Nanobody mutations at the interface with HigA

Target, the HTH-type transcriptional regulator and antitoxin HigA: MEALRYTVIKSKAQYDSYCALLEEILFSDRSAEREDEVELLTLLIGHYDAQQRESISEDPVTLIKALMQGHGLSQNDLAAIVNRSKGYVSEILNRKKALPKDVIRILSAHFKISQEALNRPYGLTMG

Starting nanobody binder (numbered sequentially, not by an antibody scheme): QVQLVESGGGLVQPGRSLRLSCAASGYSSDIYTMAWYRQAPGKQRELVASILSSGYTFYADSVKGRFTISRDNGKNTVYLQMNSLKPEDTAVYYCNVNFKGYWGQGTQVTVSS

This is the structural model for those sequences.
Amino acid sequence: MEALRYTVIKSKAQYDSYCALLEEILFSDRSAEREDEVELLTLLIGHYDAQQRESISEDPVTLIKALMQGHGLSQNDLAAIVNRSKGYVSEILNRKKALPKDVIRILSAHFKISQEALNRPYGLTMG
Amino acid sequence: QVQLVESGGGLVQPGRSLRLSCAASGYSSDIYTMAWYRQAPGKQRELVASILSSGYTFYADSVKGRFTISRDNGKNTVYLQMNSLKPEDTAVYYCNVNFKGYWGQGTQVTVSS
Repeated sequence: MEALRYTVIKSKAQYDSYCALLEEILFSDRSAEREDEVELLTLLIGHYDAQQRESISEDPVTLIKALMQGHGLSQNDLAAIVNRSKGYVSEILNRKKALPKDVIRILSAHFKISQEALNRPYGLTMG
Repeated sequence: QVQLVESGGGLVQPGRSLRLSCAASGYSSDIYTMAWYRQAPGKQRELVASILSSGYTFYADSVKGRFTISRDNGKNTVYLQMNSLKPEDTAVYYCNVNFKGYWGQGTQVTVSS
């Protein structure tokens, strides 16, 4: 019985080694002969990336702030993305208002994250 | 239906800069990676740079230090900043998603005095 050549990524060290291997394959003379390998590595790496992004925070507001920082977005930029005022966005980010369903869908589509990650329960601050 | 639209090419003198962009649409599956390839006349298409959704990047040795790949995940758009252009960079440049065999029209970059 042959061992699996590639497995689901379970550690940062495995992730780094798969990225290094993908780079090696992509720039090799034989990259066309290894298309299935490139496809599988791309899938495994991409799945890990998506999980790491969602696991940054259980709290939707913390997740949004992290996404804003990672994409270099201001509150004005976020307001434009969700088609709301800056004041409205500020209240969401300060946990004075909950995320409505339409904002969750817009942010999910924009940042390519699950709606579940943005719909997790979290506490609001009292005024 | 997958569509890739490249832009930003042109005729420039050696040592100058260009910025390419590409928008991807029609994808029903996840976009994990975005990349730039190029094809010079009579040569095979070659990988220039790629970027993972995490921001991790790969570059061909011939362009390291001169080209910078970036992406906007919210717009499914990839960019290539090309500095210190050389005649050997002359090619049609194609963007790519997930290293699949789907290609757009490309954008011509010509570096000549």

All structures and effects described here are computational predictions of the binding interface, not measurements.

1. Is F58N likely to strengthen binding over the starting design, the first baseline? Prediction: No, it probably weakens it greatly. The binder's F58, in CDR2, lies against target C19, L22, E23, L26 and F27. With asparagine, the complex cannot be modelled reliably. A small polar amide is probably a poor cover for this largely nonpolar patch.

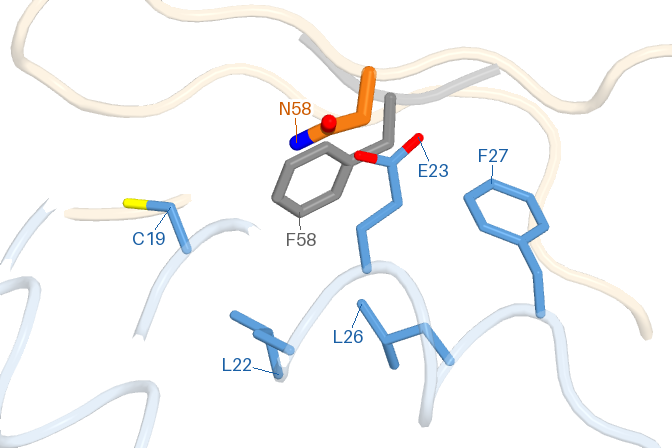
F58N beside target C19, L22, E23, L26 and F27, with the old side chain gray, the new one orange and target residues blue. Only one of the repeated predictions is pictured each time, with dashes for its possible hydrogen bonds; the description keeps to bonds found in a majority of the models.

2. Is Y56Q likely to be harmful to binding? Prediction: No, likely neutral. Glutamine at this CDR2 position rests against target C19 just as tyrosine does, and the binder's N98 gains contact with target T42. The C19 contact does not seem to need a ring. The baseline keeps Y56.

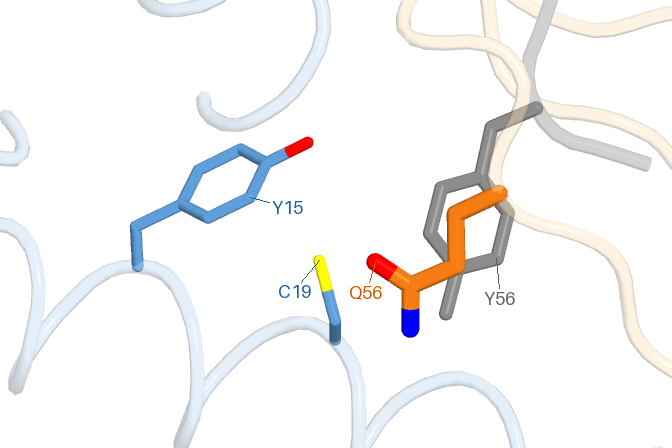
Y56Q near target Y15 and C19.

3. Is the S54R+Y59D+F99E variant a stronger binder than the baseline? Prediction: No, much weaker. In the baseline's CDR2, S54 hydrogen-bonds to target Y15 and contacts D49, while Y59 only grazes target E23 and F27. F99, in CDR3, sits against target L26 and V38. The variant has no dependable placement. A charge facing those two nonpolar residues is a plausible cause, but the three mutations cannot be separated.

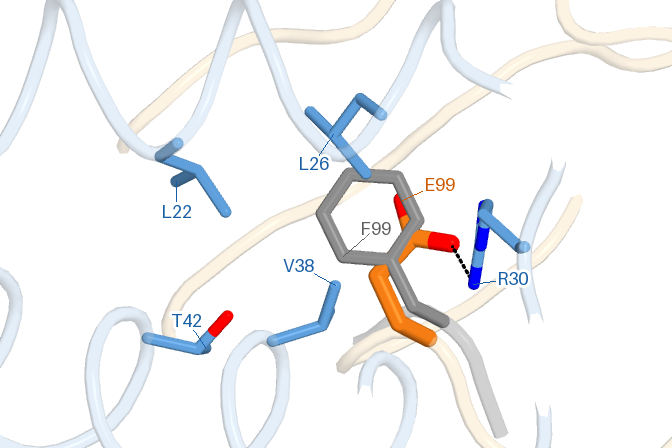
F99E among target L22, L26, R30, V38 and T42.

4. Is Y56N+F58L+Y59F worth synthesizing if the goal is tighter binding? Prediction: No, it probably binds worse. Two CDR2 rings go, one from target C19 and one from the broad patch between target C19 and F27, while binder position 59 loses a hydroxyl. How the variant docks is uncertain. Leucine may cover too little of the patch, though it is not tested alone.

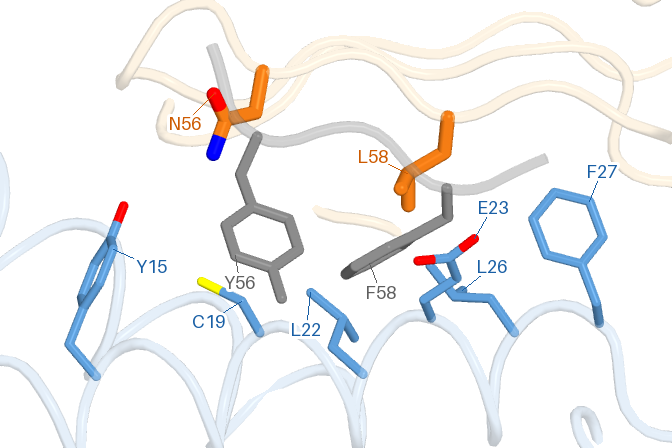
F58L and Y56N with target Y15, C19, L22, E23, L26 and F27.

5. With S54G, would the binder hold the target more firmly? Prediction: Yes, more firmly. Serine's hydrogen bond to target Y15 disappears, and the glycine backbone bonds to target D49 instead. Having no side chain may let CDR2 settle closer to the target helix or bend more comfortably. S54G joins the baseline.

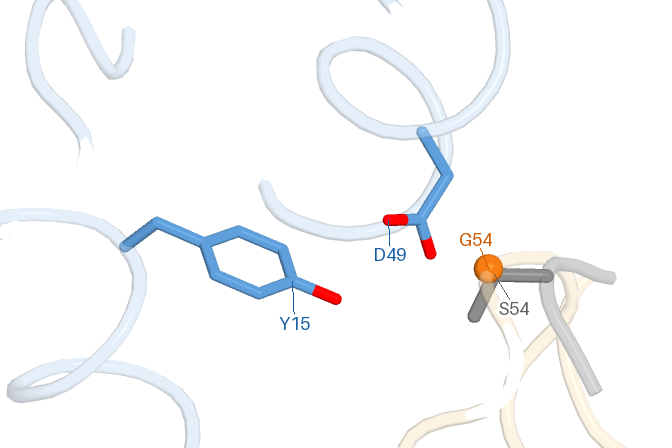
S54G beside target Y15 and D49.

6. Does the S53H variant show enhanced affinity over the baseline? Prediction: No, diminished. The binder's S53, in CDR2, hydrogen-bonds to target D49 and, through the backbone, to target R53. Histidine leans on that arginine and bonds to it, but loses the link to D49. The new contacts apparently do not repay the old ones.

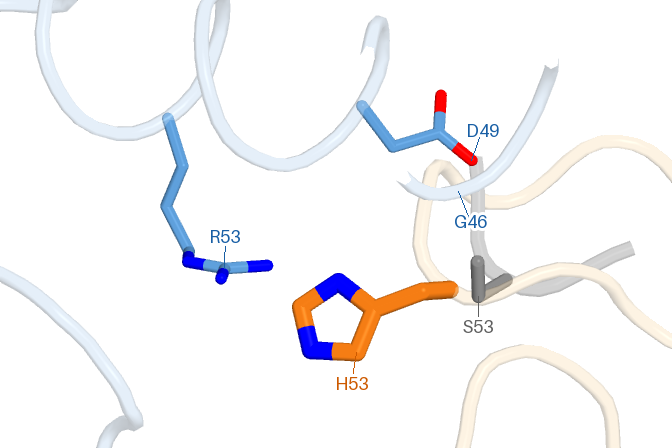
S53H near target G46, D49 and R53.

7. Is F58H likely to strengthen binding? Prediction: No, it probably weakens it greatly. Histidine keeps a ring where phenylalanine covers target C19, L22, E23, L26 and F27, yet no trustworthy complex emerges. Together with F58N, this suggests that the patch needs a nonpolar partner and that a ring alone is not enough.

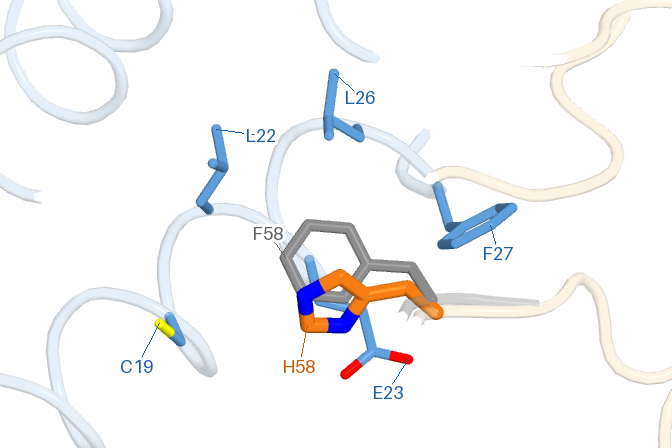
F58H laid onto the earlier design's pose, with target C19, L22, E23, L26 and F27.

8. Is Y59F likely to be harmful to binding? Prediction: No, likely neutral. With or without its hydroxyl, this binder ring only brushes target E23 and F27, so there seems little to gain or lose. The result also makes Y59F an unlikely culprit in design 4. Y59 stays.

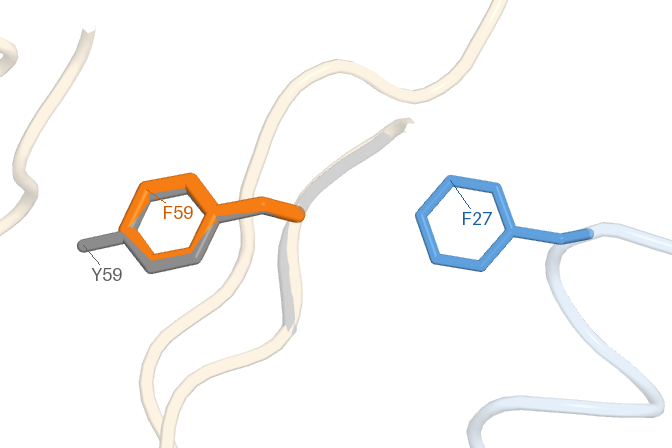
Y59F near target F27, with the old binder laid onto the new pose.

9. Is the Y32L+G54S+F58M variant a stronger binder than the baseline? Prediction: No, weaker. In CDR1, L32 retains tyrosine's contacts with target T42 and L43 but misses G46. S54 trades the backbone bond to target D49 for the earlier bond to Y15. M58 reaches target L22 and E23 but not C19, L26 or F27. The binder's Y56 gains a hydrogen bond to target E23, but reduced coverage and the reversal of S54G may outweigh it. No single mutation can be blamed.

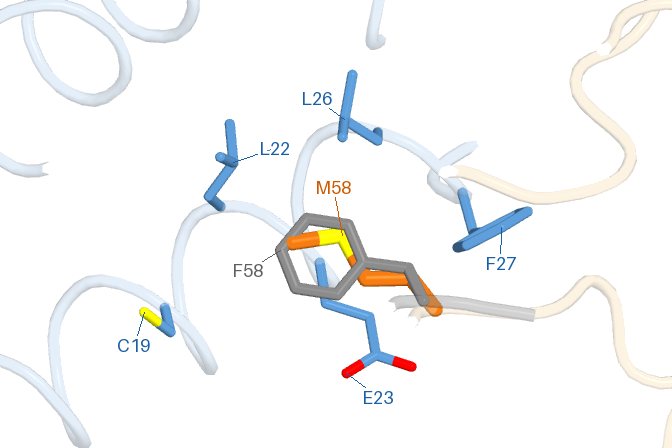
F58M beside target C19, L22, E23, L26 and F27.

10. Is S53Y worth synthesizing for tighter binding? Prediction: Probably not; binding looks unchanged. The binder gives up serine's hydrogen bonds to target D49 and R53, and tyrosine spreads over target D49, A50 and R53. This wider contact may offset the loss where histidine's does not. There is evidently room for a large side chain, but the baseline keeps S53.

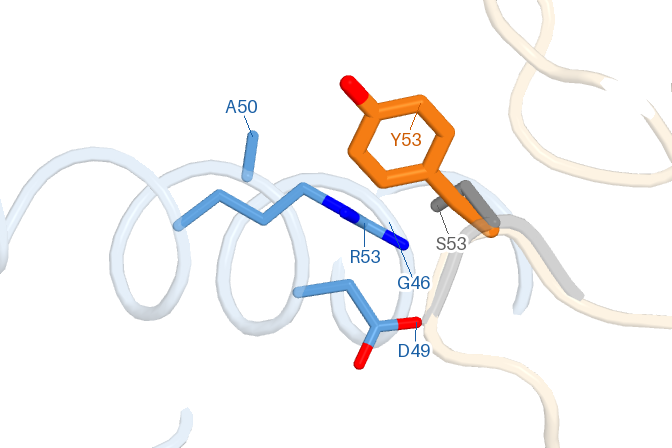
S53Y with target G46, D49, A50 and R53.

11. With F58Y, would the binder hold the target more firmly? Prediction: No, less firmly. Tyrosine keeps phenylalanine's contacts with target C19, L22, E23, L26 and F27 and adds a hydrogen bond to the backbone of C19. The contacts alone do not explain the decline. Burying a hydroxyl may cost more than the bond returns, consistent with the other polar replacements here.

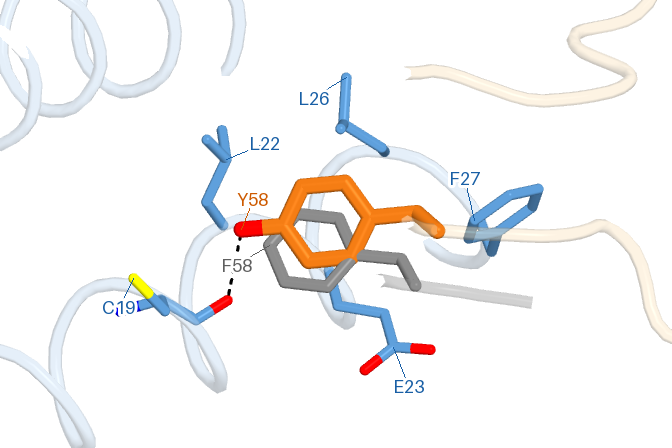
F58Y against target C19, L22, E23, L26 and F27.

12. Does the L52F variant show enhanced affinity over the baseline? Prediction: Yes, enhanced. The binder's L52, in CDR2, only skims target C19, L22, I45 and D49, whereas phenylalanine sits snugly against target L22, T42 and I45. The larger ring probably fills nonpolar space that leucine leaves open, and the gain comes even though the binder's S53 loses its hydrogen bond to target D49. L52F is carried forward with S54G.

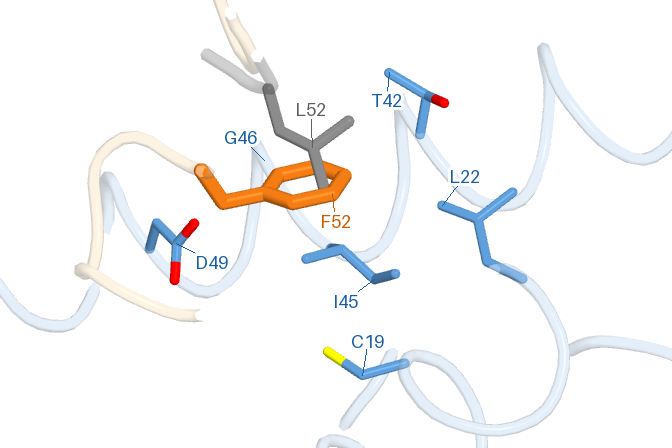
L52F among target C19, L22, T42, I45, G46 and D49.

13. Is F52P likely to strengthen binding? Prediction: No, it probably weakens it greatly. Proline removes the binder's ring from target L22, T42 and I45, and the model finds no convincing arrangement for the pair. Proline is probably too short to fill the space, and its constrained backbone may also distort CDR2.

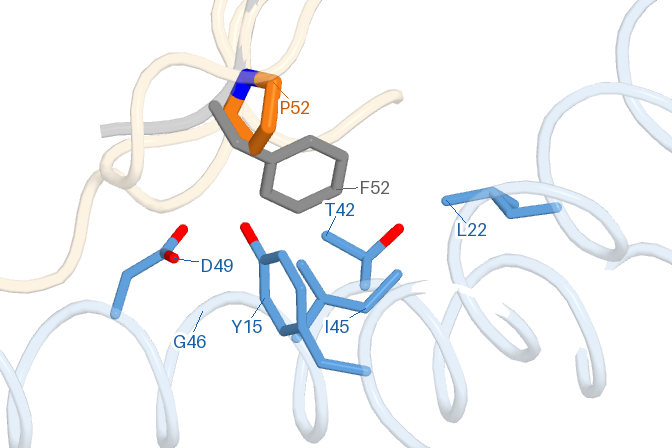
F52P laid onto the earlier design's pose, with target Y15, L22, T42, I45, G46 and D49.

14. Is S53E+Y56F+F58M likely to be harmful to binding? Prediction: No, likely beneficial. The binder's S53 now has only a faint contact with target D49 and R53, while glutamate lies along that arginine and forms a salt bridge with it. F56 still meets target C19. M58 loses C19 but covers target L22, E23, L26 and F27, more than it does in design 9, so its fit seems to depend on the rest of the binder. The salt bridge is a plausible source of the gain, but no mutation is isolated. All three enter the baseline.

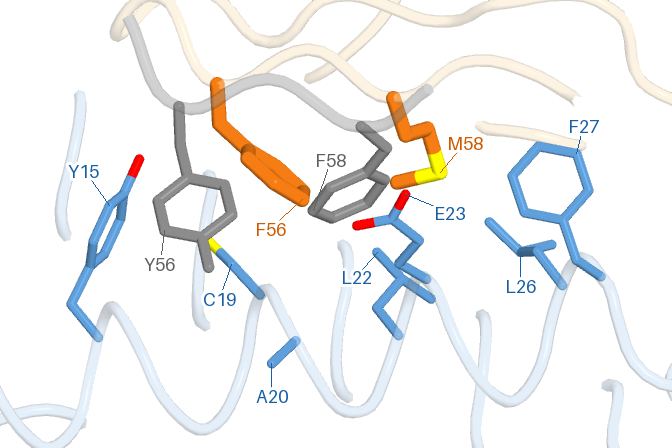
F58M and Y56F with target Y15, C19, L22, E23, L26 and F27.

15. Is the D30G variant a stronger binder than the baseline? Prediction: No, equivalent. The binder's D30, in CDR1, makes only glancing contact with target K112, and glycine makes no lasting contact at all. The opposite charges are probably too loosely paired to matter. D30 stays.

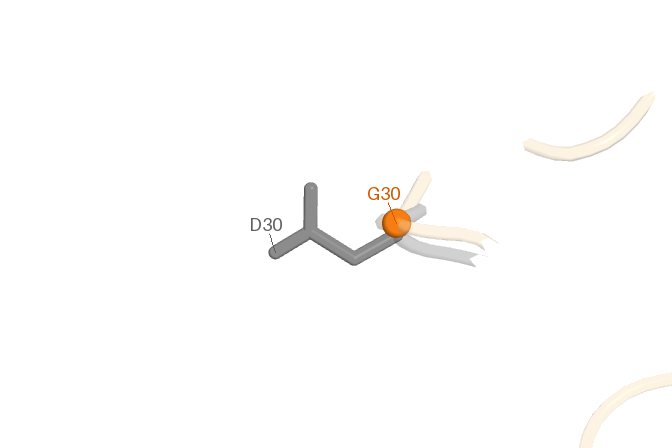
D30G with the old binder laid onto the new pose and no target residue close enough to draw.

16. Is F56L+M58I+K100Y worth synthesizing for tighter binding? Prediction: No, it probably binds much worse. L56 maintains the contact with target C19, but I58 keeps only target E23 and F27, letting go of L22 and L26. In CDR3, K100's salt bridge to target E39 vanishes, and tyrosine finds no stable partner. The shorter, branched isoleucine and the lost charge pair could both contribute, in unknown shares.

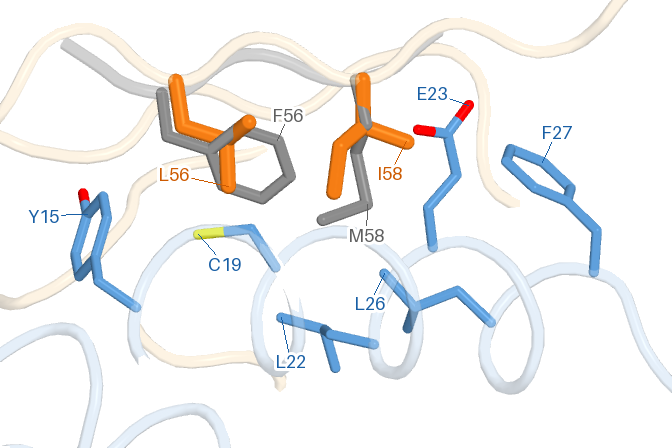
M58I and F56L beside target Y15, C19, L22, E23, L26 and F27.

17. With F99S, would the binder hold the target more firmly? Prediction: No, far less firmly. The binder's F99 presses against target L26 and V38, while serine scarcely reaches target V38 and T42. This CDR3 position appears to need nonpolar bulk, which also fits the result of design 3, containing F99E.

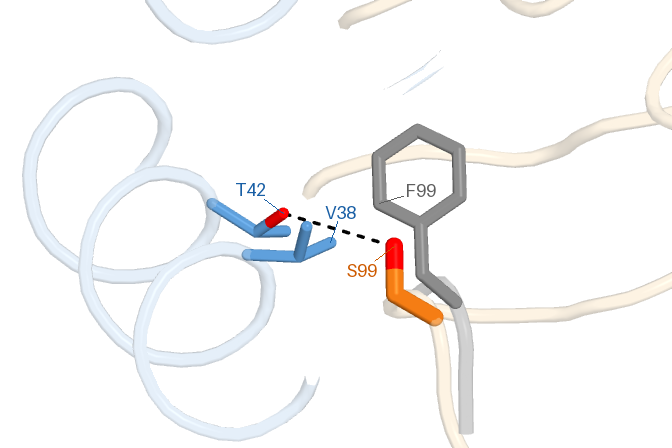
F99S near target V38 and T42, with the old binder laid onto the new pose.

18. Does the F52L variant show enhanced affinity over the baseline? Prediction: No, greatly diminished. Restoring leucine replaces close contact with target L22, T42 and I45 by a light touch on C19, L22, I45 and D49. The binder's E53 gains contact with target D49, without making up the difference. This reversal supports design 12: the ring at binder position 52 seems to matter in both backgrounds.

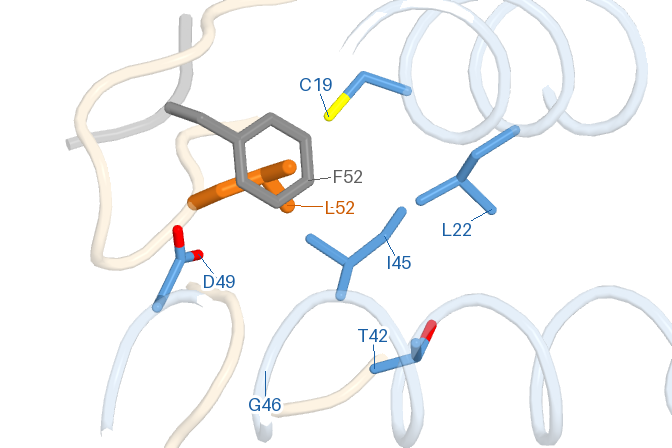
F52L among target C19, L22, T42, I45, G46 and D49.

The best design overall is design 14, which carries L52F+S53E+S54G+Y56F+F58M. Its interface is modelled with confidence, and it is predicted to bind far better than the start.

Final sequence: QVQLVESGGGLVQPGRSLRLSCAASGYSSDIYTMAWYRQAPGKQRELVASIFEGGFTMYADSVKGRFTISRDNGKNTVYLQMNSLKPEDTAVYYCNVNFKGYWGQGTQVTVSS

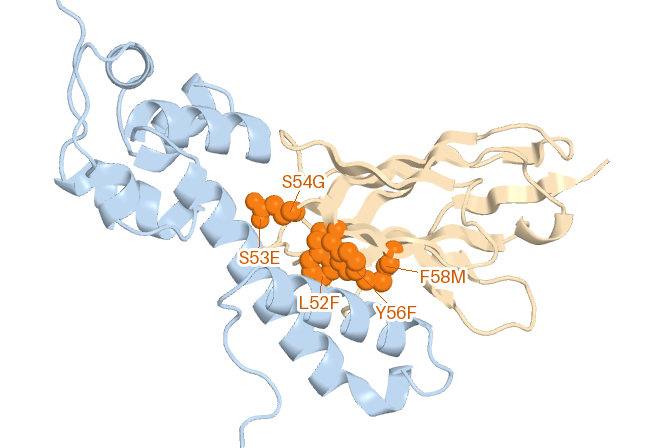
The whole final complex, with the target pale blue, the binder pale orange and side chains that differ from the start as orange spheres.

What does HigA want from a binder? Above all, the predictions favor nonpolar coverage of its helices. That means phenylalanine at binder position 52 against target L22, T42 and I45, phenylalanine at 99 against target L26 and V38, and phenylalanine or, in the final setting, methionine at 58 across target L22, E23, L26 and F27. The binder's Y32 adds contact with target T42, L43 and G46, and its framework L47 and A60 meet target F27, though none of these three is tested alone.

Around this core, the predictions favor glycine at binder position 54, whose backbone bonds to target D49. The best design also pairs binder E53 with target R53 and binder K100 with target E39, although neither salt bridge is isolated. Its S28 and G74 make untested backbone bonds, the first to target K112 and the second to target G70 and G72. Binder positions 30, 56 and 59 appear tolerant of the mutations tried singly.

The predictions argue against polar groups at binder position 58, even one that adds a hydrogen bond, and against leucine or proline at 52, histidine at 53, and a small polar side chain at 99.